Editing a minibinder against an NTF2-related export protein

The target is an NTF2-related export protein-like sequence from Cecidomyiini, possibly one domain of a larger protein.

Target: MSAELRFELTESTKTAEEFIQLYYQSVDHKRHQISRLYMDNAIAAWNGNGINGKENIQEFFQGLPATEHTASVCDVQPIIDEATSNQKTLLILVSGSLRVLNNPLKQFQQTFVISAQDDKWKIVRDCFRIQDSLCPQFKRTAHFK

Starting binder: SEEAELFRLHDELVRLTKQLYRLEKSGGDEEEIERLEREYEEVLSQAMELARRLPASAVMQILKDWYRKNQ

Backbone model:
């Protein structure tokens, strides 16, 4: 692995870790500002439900109960410039645990695609999923929630 | 009751979040924003502490009741 590639992977990892720390601090403690981390036309998916645009994403978060996120694993992959119109773009995969008020801890997975715009990193695409227990206790309800 | 208190605290968090968002987006008074941010953190701390004292099933029911009333 070339020294330049090692440097770029190290810098991308540092960027992703800083972004993730800011993101979950915002969701948990400064939720009114969460849309600032999204591009205007960002698309988020929350457990399979798509949300188009940062204003709709803000409204979605405003209605959520209080959360406590703990990121455990953060994997990063830079995306090549040709696929992203020469904008620096990172794919970030996060695994961790989530507590919604005093509910039992749940595992979550979240994927971010972030791009640098005007010296700021912003989310282009976001996919969040709460991973249910391996125990088959819950039946799926098609239109529930 | 503690359940009624948690319901009110959650409602207040949603209200404060919306108020802060609108105020910051409109370029509102910085002192008012800072006051509301302090209030938000106080309410958040109270809600989390109260929820820790309640059974998880009770917390879930309170949230379901809130979302039913606020649809």

The binder has 71 residues in three helices. Helix 1 lies against the target's His32, Gln58, Gln62 and Pro65, with salt bridges to Arg36 and Glu55. Helix 2 runs from the target's His29 and His32 toward Glu68, Leu101 and Asn102, and helix 3 rests on its Gly63, Pro65 and Leu101. All structures and binding changes here are computed predictions, not measurements. Each mutant is made from the best design so far and compared with it.

Q: The binder's Leu20 sits against the target's His32, and its Arg52 pairs with the target's Glu68. What does L20Y+R52L do?

A: Predicted binding is greatly reduced, and the model cannot place the binder reliably. Losing a salt bridge or crowding His32 could each be responsible.

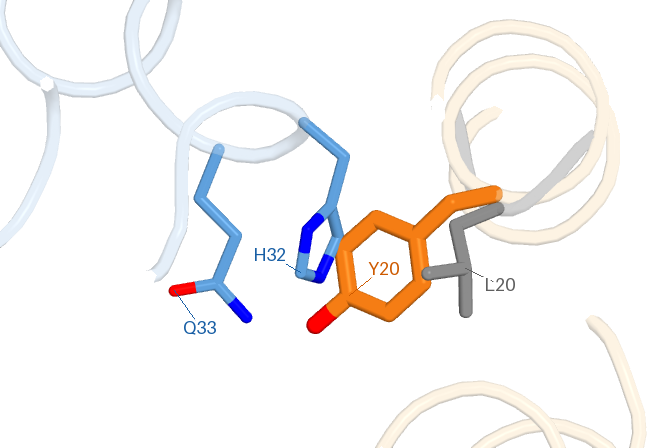
L20Y near the target's His32 and Gln33, with the mutant overlaid on the earlier pose (old side chain gray, new orange, target residues blue). The close-ups each come from a single predicted structure, whose polar contacts are dashed; the discussion ignores those that don't recur across predictions.

Q: The binder's loop residue Leu54 makes a backbone hydrogen bond to the target's Asn102, while Leu63 touches the target's Pro65 and Leu101. How does L54V+L63F fare?

A: It ranks higher and becomes the best design so far. Val54 has no lasting target contact, but Phe63 meets the target's Trp46 and Pro65. The binder's Ile62 gains Pro65, and its Trp66 gains Trp46 and a hydrogen bond to the target's Phe60 backbone. Helix 3 may sit better on this hydrophobic patch, though neither edit alone can be credited.

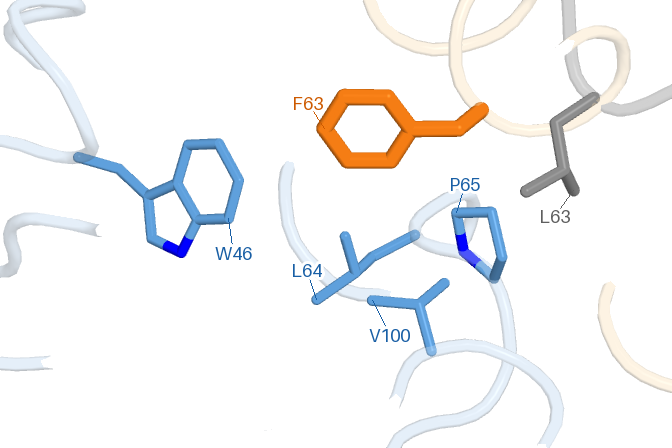
L63F by the target's Trp46, Leu64, Pro65 and Val100, with the old binder overlaid on the new pose.

Q: The binder's Ala51 touches the target's Leu101, and Asn70 touches the target's Phe60. What about A51V+N70F?

A: Predicted binding is sharply reduced. Val51 adds the target's Asn102 and Phe70 adds its Lys145, while the binder's Arg52 loses Asn102. Branched valine suits a helix less well than alanine, which is one possible cost.

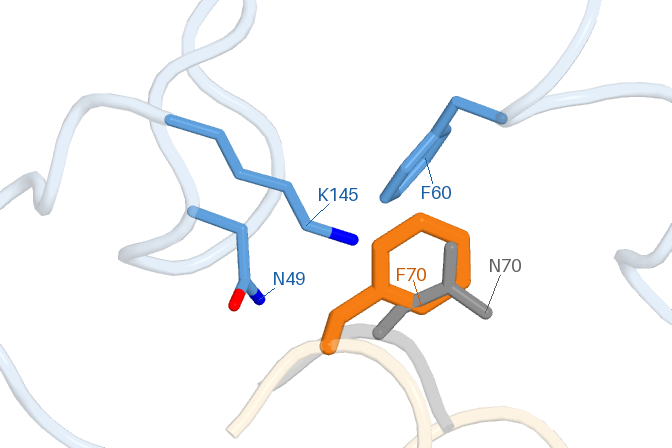
N70F with the target's Asn49, Phe60 and Lys145.

Q: Leu6 in the binder's first helix only grazes the target's Leu101. What happens with L6F?

A: The mutant ranks far lower, although Phe6 makes fuller contact with Leu101. The contacts don't explain this; the ring may disturb packing among the binder's own helices.

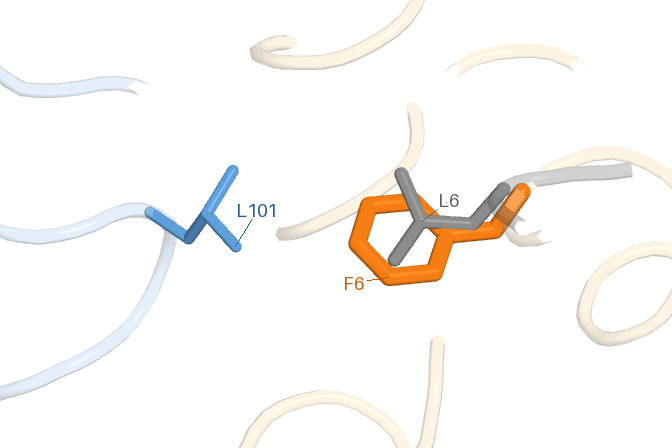
L6F beside the target's Leu101.

Q: The binder's Lys25 now only brushes the target's Glu55. Does K25R matter?

A: Predicted binding is essentially unchanged, so lysine stays. Arg25 forms a salt bridge with Glu55, but such a pair may add little if water competes for both charges.

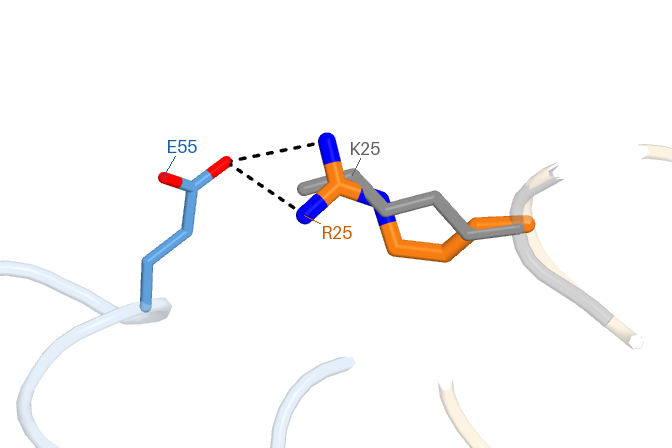
K25R and the target's Glu55.

Q: The binder's Tyr21 rests on the target's Gln58. Its Trp66 covers the target's Trp46, Phe60, Gly63, Leu64 and Pro65, and hydrogen bonds to the Phe60 backbone. What follows from Y21L+W66P?

A: There is a large drop in predicted binding. Leu21 keeps Gln58 and adds the target's His32, but Pro66 holds on to nothing, and the binder's Asn70 leaves Phe60. Proline removes a broad ring and probably distorts helix 3.

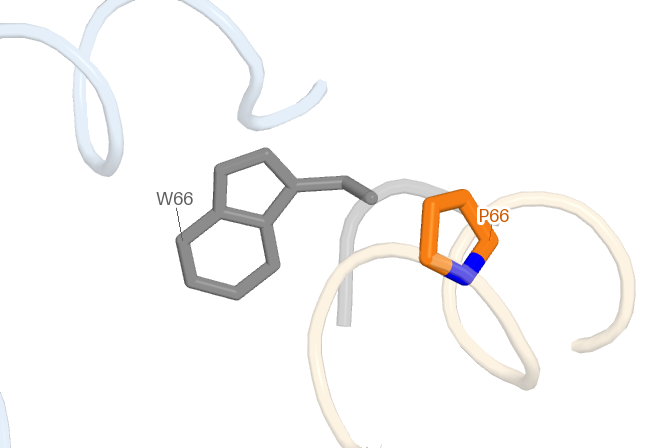
W66P, with the old binder overlaid on the new pose and no target residue near enough to draw.

Q: The binder's Leu20 lies against the target's His32. How does L20K do?

A: It ranks lower. Lys20 still touches His32, but helix 2 loses packing against the target's His32 and His29, plus a hydrogen bond to the latter. Leucine's compact, nonpolar shape may support this region better.

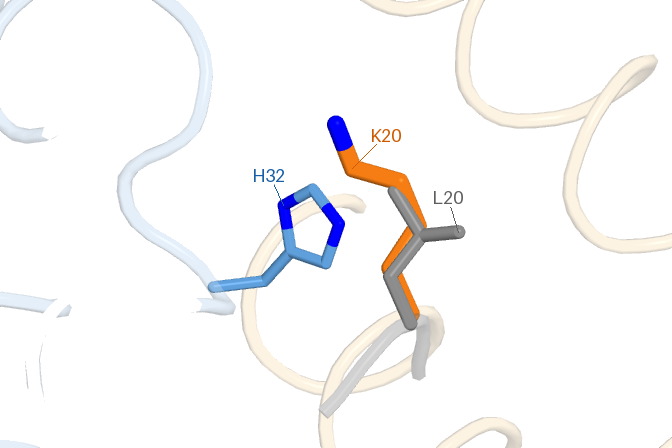
L20K against the target's His32.

Q: The binder's Trp66 spans the target's Trp46, Phe60 and Gly63 to Pro65. What does W66N do?

A: Predicted binding is much reduced. Asn66 keeps the hydrogen bond to the Phe60 backbone and touches Gly63 and Leu64, but no longer packs with Trp46, Phe60 or Pro65. This suggests that tryptophan's broad surface provides something the hydrogen bond cannot replace.

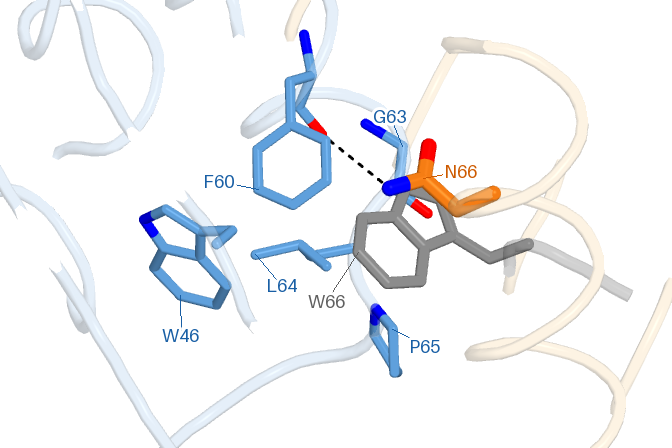
W66N among the target's Trp46, Phe60, Gly63, Leu64 and Pro65.

Q: The binder's Lys18 lies on the target's Gln62, and Leu44 skims the target's Asp28, His29 and Ala66. Where does K18P+L44F rank?

A: It comes out lower. Pro18 keeps Gln62 and Phe44 settles on His29 and Ala66, but the binder's Tyr40 and Glu41 lose their links to His29. Proline may strain helix 1, or the ring may displace its neighbours.

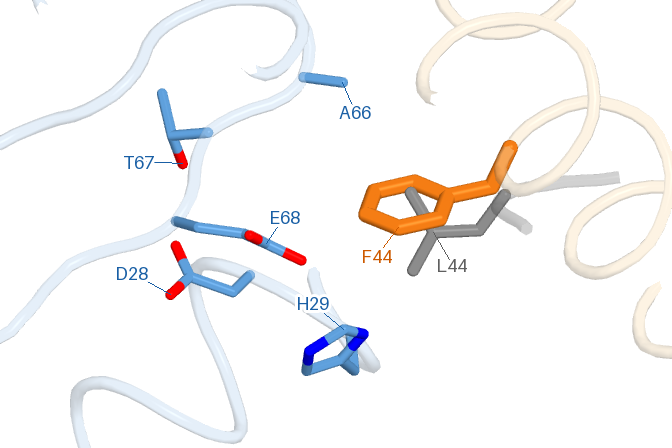
L44F near the target's Asp28, His29, Ala66, Thr67 and Glu68.

Q: What if the binder's Lys18, which touches the target's Gln62, is changed alone, as K18N?

A: Predicted binding is reduced. Asn18 hardly reaches Gln62. Like proline, asparagine is shorter than lysine and less suited to a helix, which may account for both results.

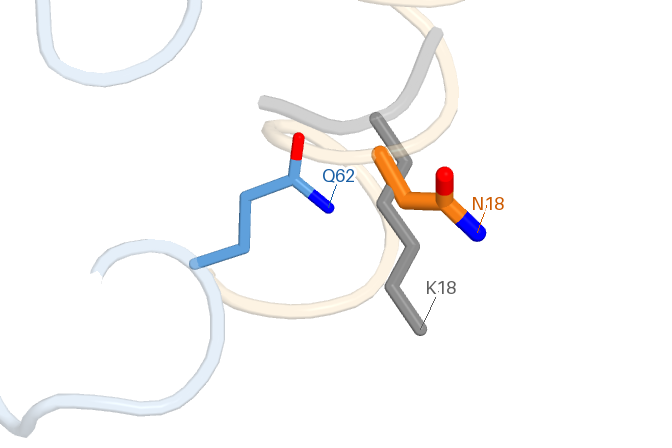
K18N beside the target's Gln62.

Q: The binder's Leu6 sits just within reach of the target's Leu101. How about L6R?

A: This ranks far lower. Arg6 finds no stable partner on the target, and the binder's Trp66 loses its hydrogen bond to the target's Phe60. With both a ring and a charge faring badly here, leucine probably helps hold the binder's shape.

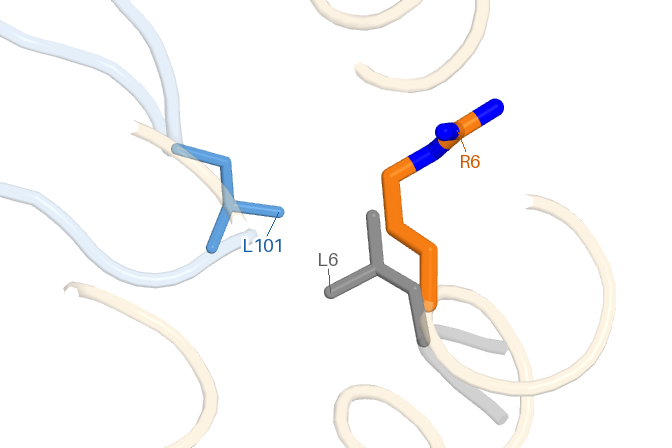
L6R near the target's Leu101.

Q: The binder's Ile62 contacts the target's Pro65 and Leu101, and Phe63 contacts the target's Trp46 and Pro65. What comes of I62L+F63L?

A: Predicted binding holds about level, and the edits are not kept. Leu62 touches its partners only lightly, while Leu63 keeps Pro65 and trades Trp46 for the target's Val100 and Leu134. The patch seems to accept different hydrophobic arrangements, so a ring at 63 is not clearly essential.

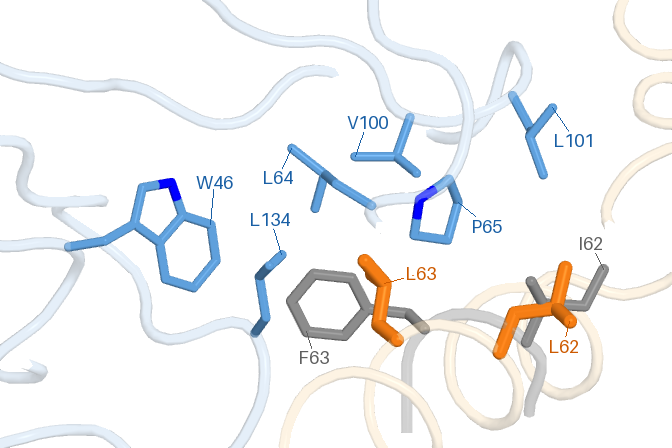
F63L and I62L with the target's Trp46, Leu64, Pro65, Val100, Leu101 and Leu134.

Q: The binder's Ala56 makes glancing contact with the target's Asn103. What does A56V change?

A: The ranking stays about the same, and alanine remains. Val56 only skims the target's Asn103 and Pro104, so the extra bulk probably buries little surface.

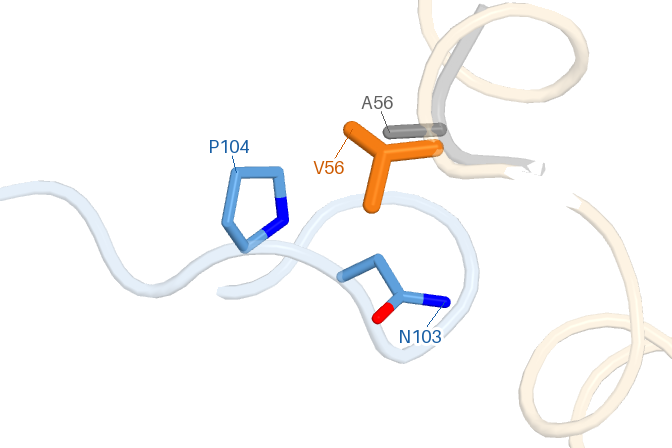
A56V by the target's Asn103 and Pro104.

Q: The binder's His10 rests on the target's Pro65, and Asn70 on the target's Phe60. How does H10M+N70W fare?

A: Predicted binding falls steeply. Met10 adds the target's Leu101 and Trp70 adds its Ile51 and Glu59, but the binder's Ile62 loses Pro65 and Arg52 loses Asn102. The new contacts may come at the expense of the existing fit.

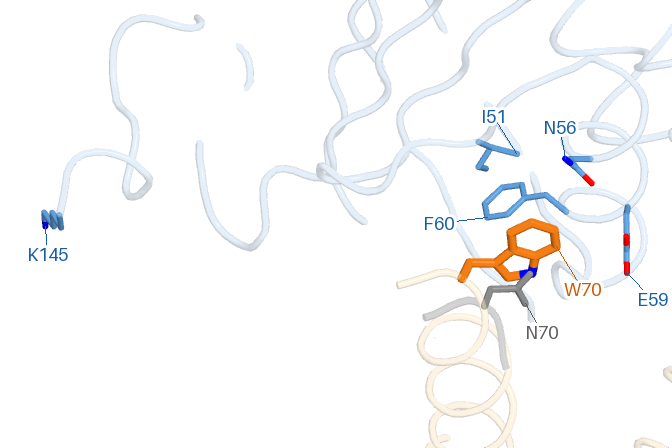
N70W with the target's Ile51, Asn56, Glu59, Phe60 and Lys145.

Q: The binder's Leu20 meets the target's His32, and Ala51 meets the target's Leu101. What is the effect of L20M+A51M?

A: The mutant ranks far lower, and the binder shifts on the target. Met20 keeps His32, while Met51 gives up Leu101 and makes a backbone hydrogen bond to the target's Asn102. The binder's Met48 also leaves Leu101. Position 51 may have little room, though both larger residues tried there came with another edit.

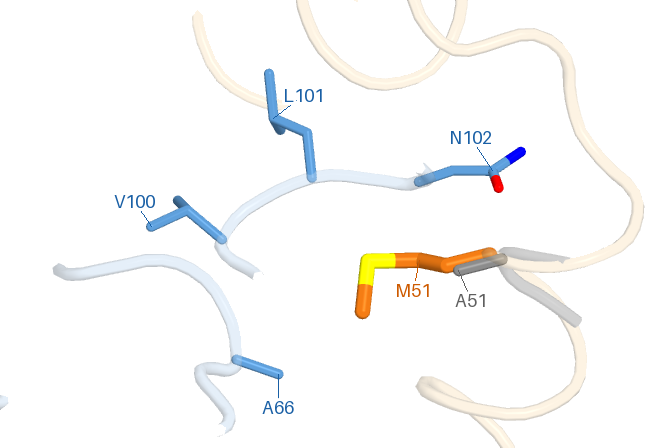
A51M near the target's Ala66, Val100, Leu101 and Asn102.

Q: The binder's Lys25 is in slight contact with the target's Glu55, and Phe63 lies on the target's Trp46 and Pro65. What about K25F+F63R?

A: Predicted binding is strongly reduced. Phe25 has no consistent target contact, and Arg63 only grazes the target's Pro65 and Asn103. A charge on a hydrophobic patch is a plausible cause, but the edits cannot be separated.

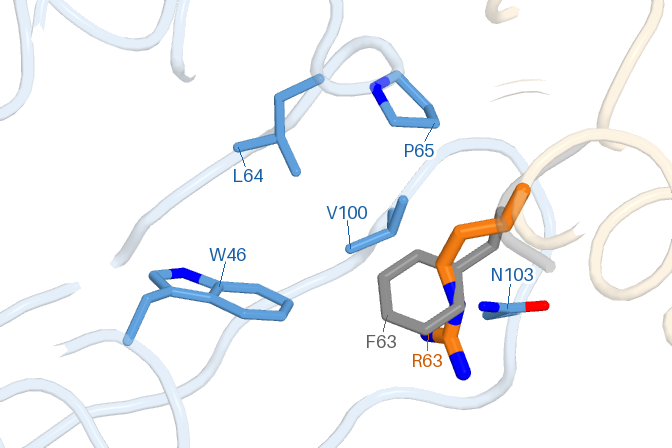
F63R among the target's Trp46, Leu64, Pro65, Val100 and Asn103.

Q: The binder's Val59 touches the target's Leu101 and Asn103. What happens with V59S?

A: Predicted binding is improved, making this the best design so far. Ser59 keeps Leu101, contacts the target's Asn102 and hydrogen bonds to its backbone. The binder's Met48 also gains the target's Ala66 and Glu68. A small hydroxyl side chain seems to suit this loop, whose backbone offers a polar partner.

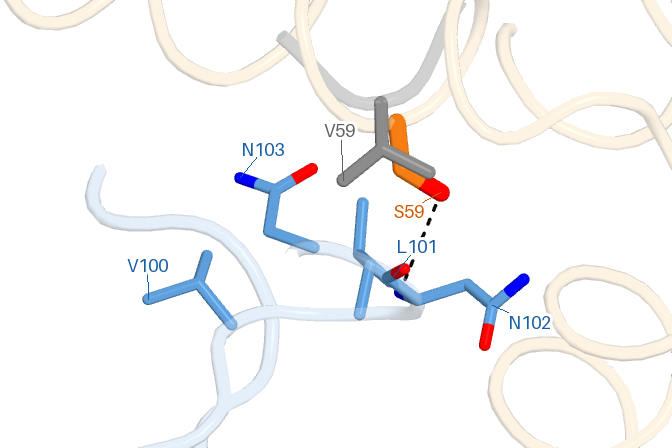
V59S beside the target's Val100, Leu101, Asn102 and Asn103.

Q: The binder's His10 touches the target's Pro65, and Met48 lies across the target's Ala66, Glu68 and Leu101. How does H10W+M48R do?

A: It ranks far lower. Trp10 stays on Pro65. Arg48 keeps Glu68 and hydrogen bonds to the target's Thr67 backbone, but leaves Ala66 and Leu101. The binder's Arg52 loses its salt bridge to Glu68, and Trp66 its hydrogen bond to the target's Phe60. The neighbouring arginines may compete, and the bulk at 10 could also contribute.

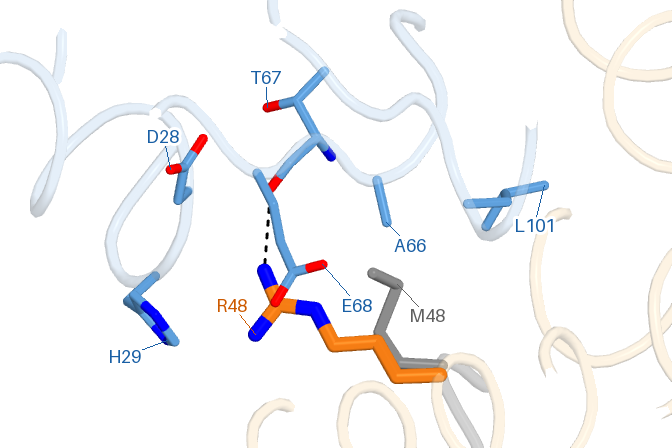
M48R with the target's Asp28, His29, Ala66, Thr67, Glu68 and Leu101.

The best design overall carries L54V+L63F+V59S. It ranks far higher than the start, and its interface is predicted with confidence.

Final binder: SEEAELFRLHDELVRLTKQLYRLEKSGGDEEEIERLEREYEEVLSQAMELARRVPASASMQIFKDWYRKNQ

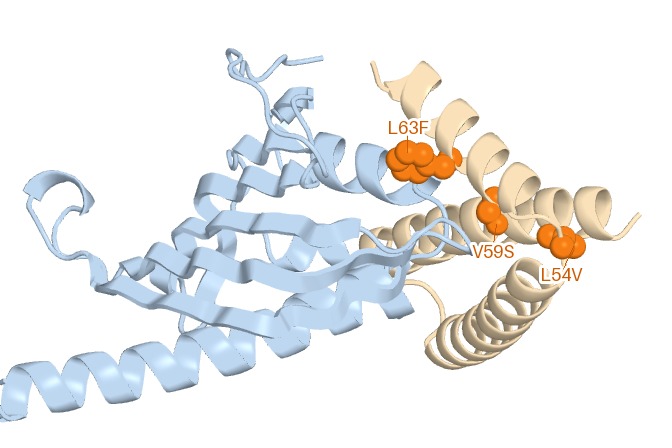
The final complex, with the target pale blue, the binder pale orange and side chains that differ from the start as orange spheres.

The predictions favor a binder that covers the target's hydrophobic surface around Trp46, Phe60, Pro65 and Leu101. That means tryptophan at binder position 66 and nonpolar side chains at 62 and 63, with Met48 and Ala51 against Leu101. They also favor a small hydrogen-bonding residue at 59, facing the target's Asn102 backbone. On helix 1, they prefer leucine at 6, leucine at 20 beside the target's His32, and lysine at 18 against its Gln62. The binder's Glu24 and Arg52 retain salt bridges to the target's Arg36 and Glu68, while lysine and arginine serve about equally at 25.

The predictions disfavor shrinking the binder's Trp66 or putting charge at 6 or 20. Helix prolines, arginine at 48 or 63, and bulkier residues at 10, 51 or 70 also look risky, though these were only tried in pairs. Extra contacts alone are a poor guide, since several mutants gain them and still lose predicted binding.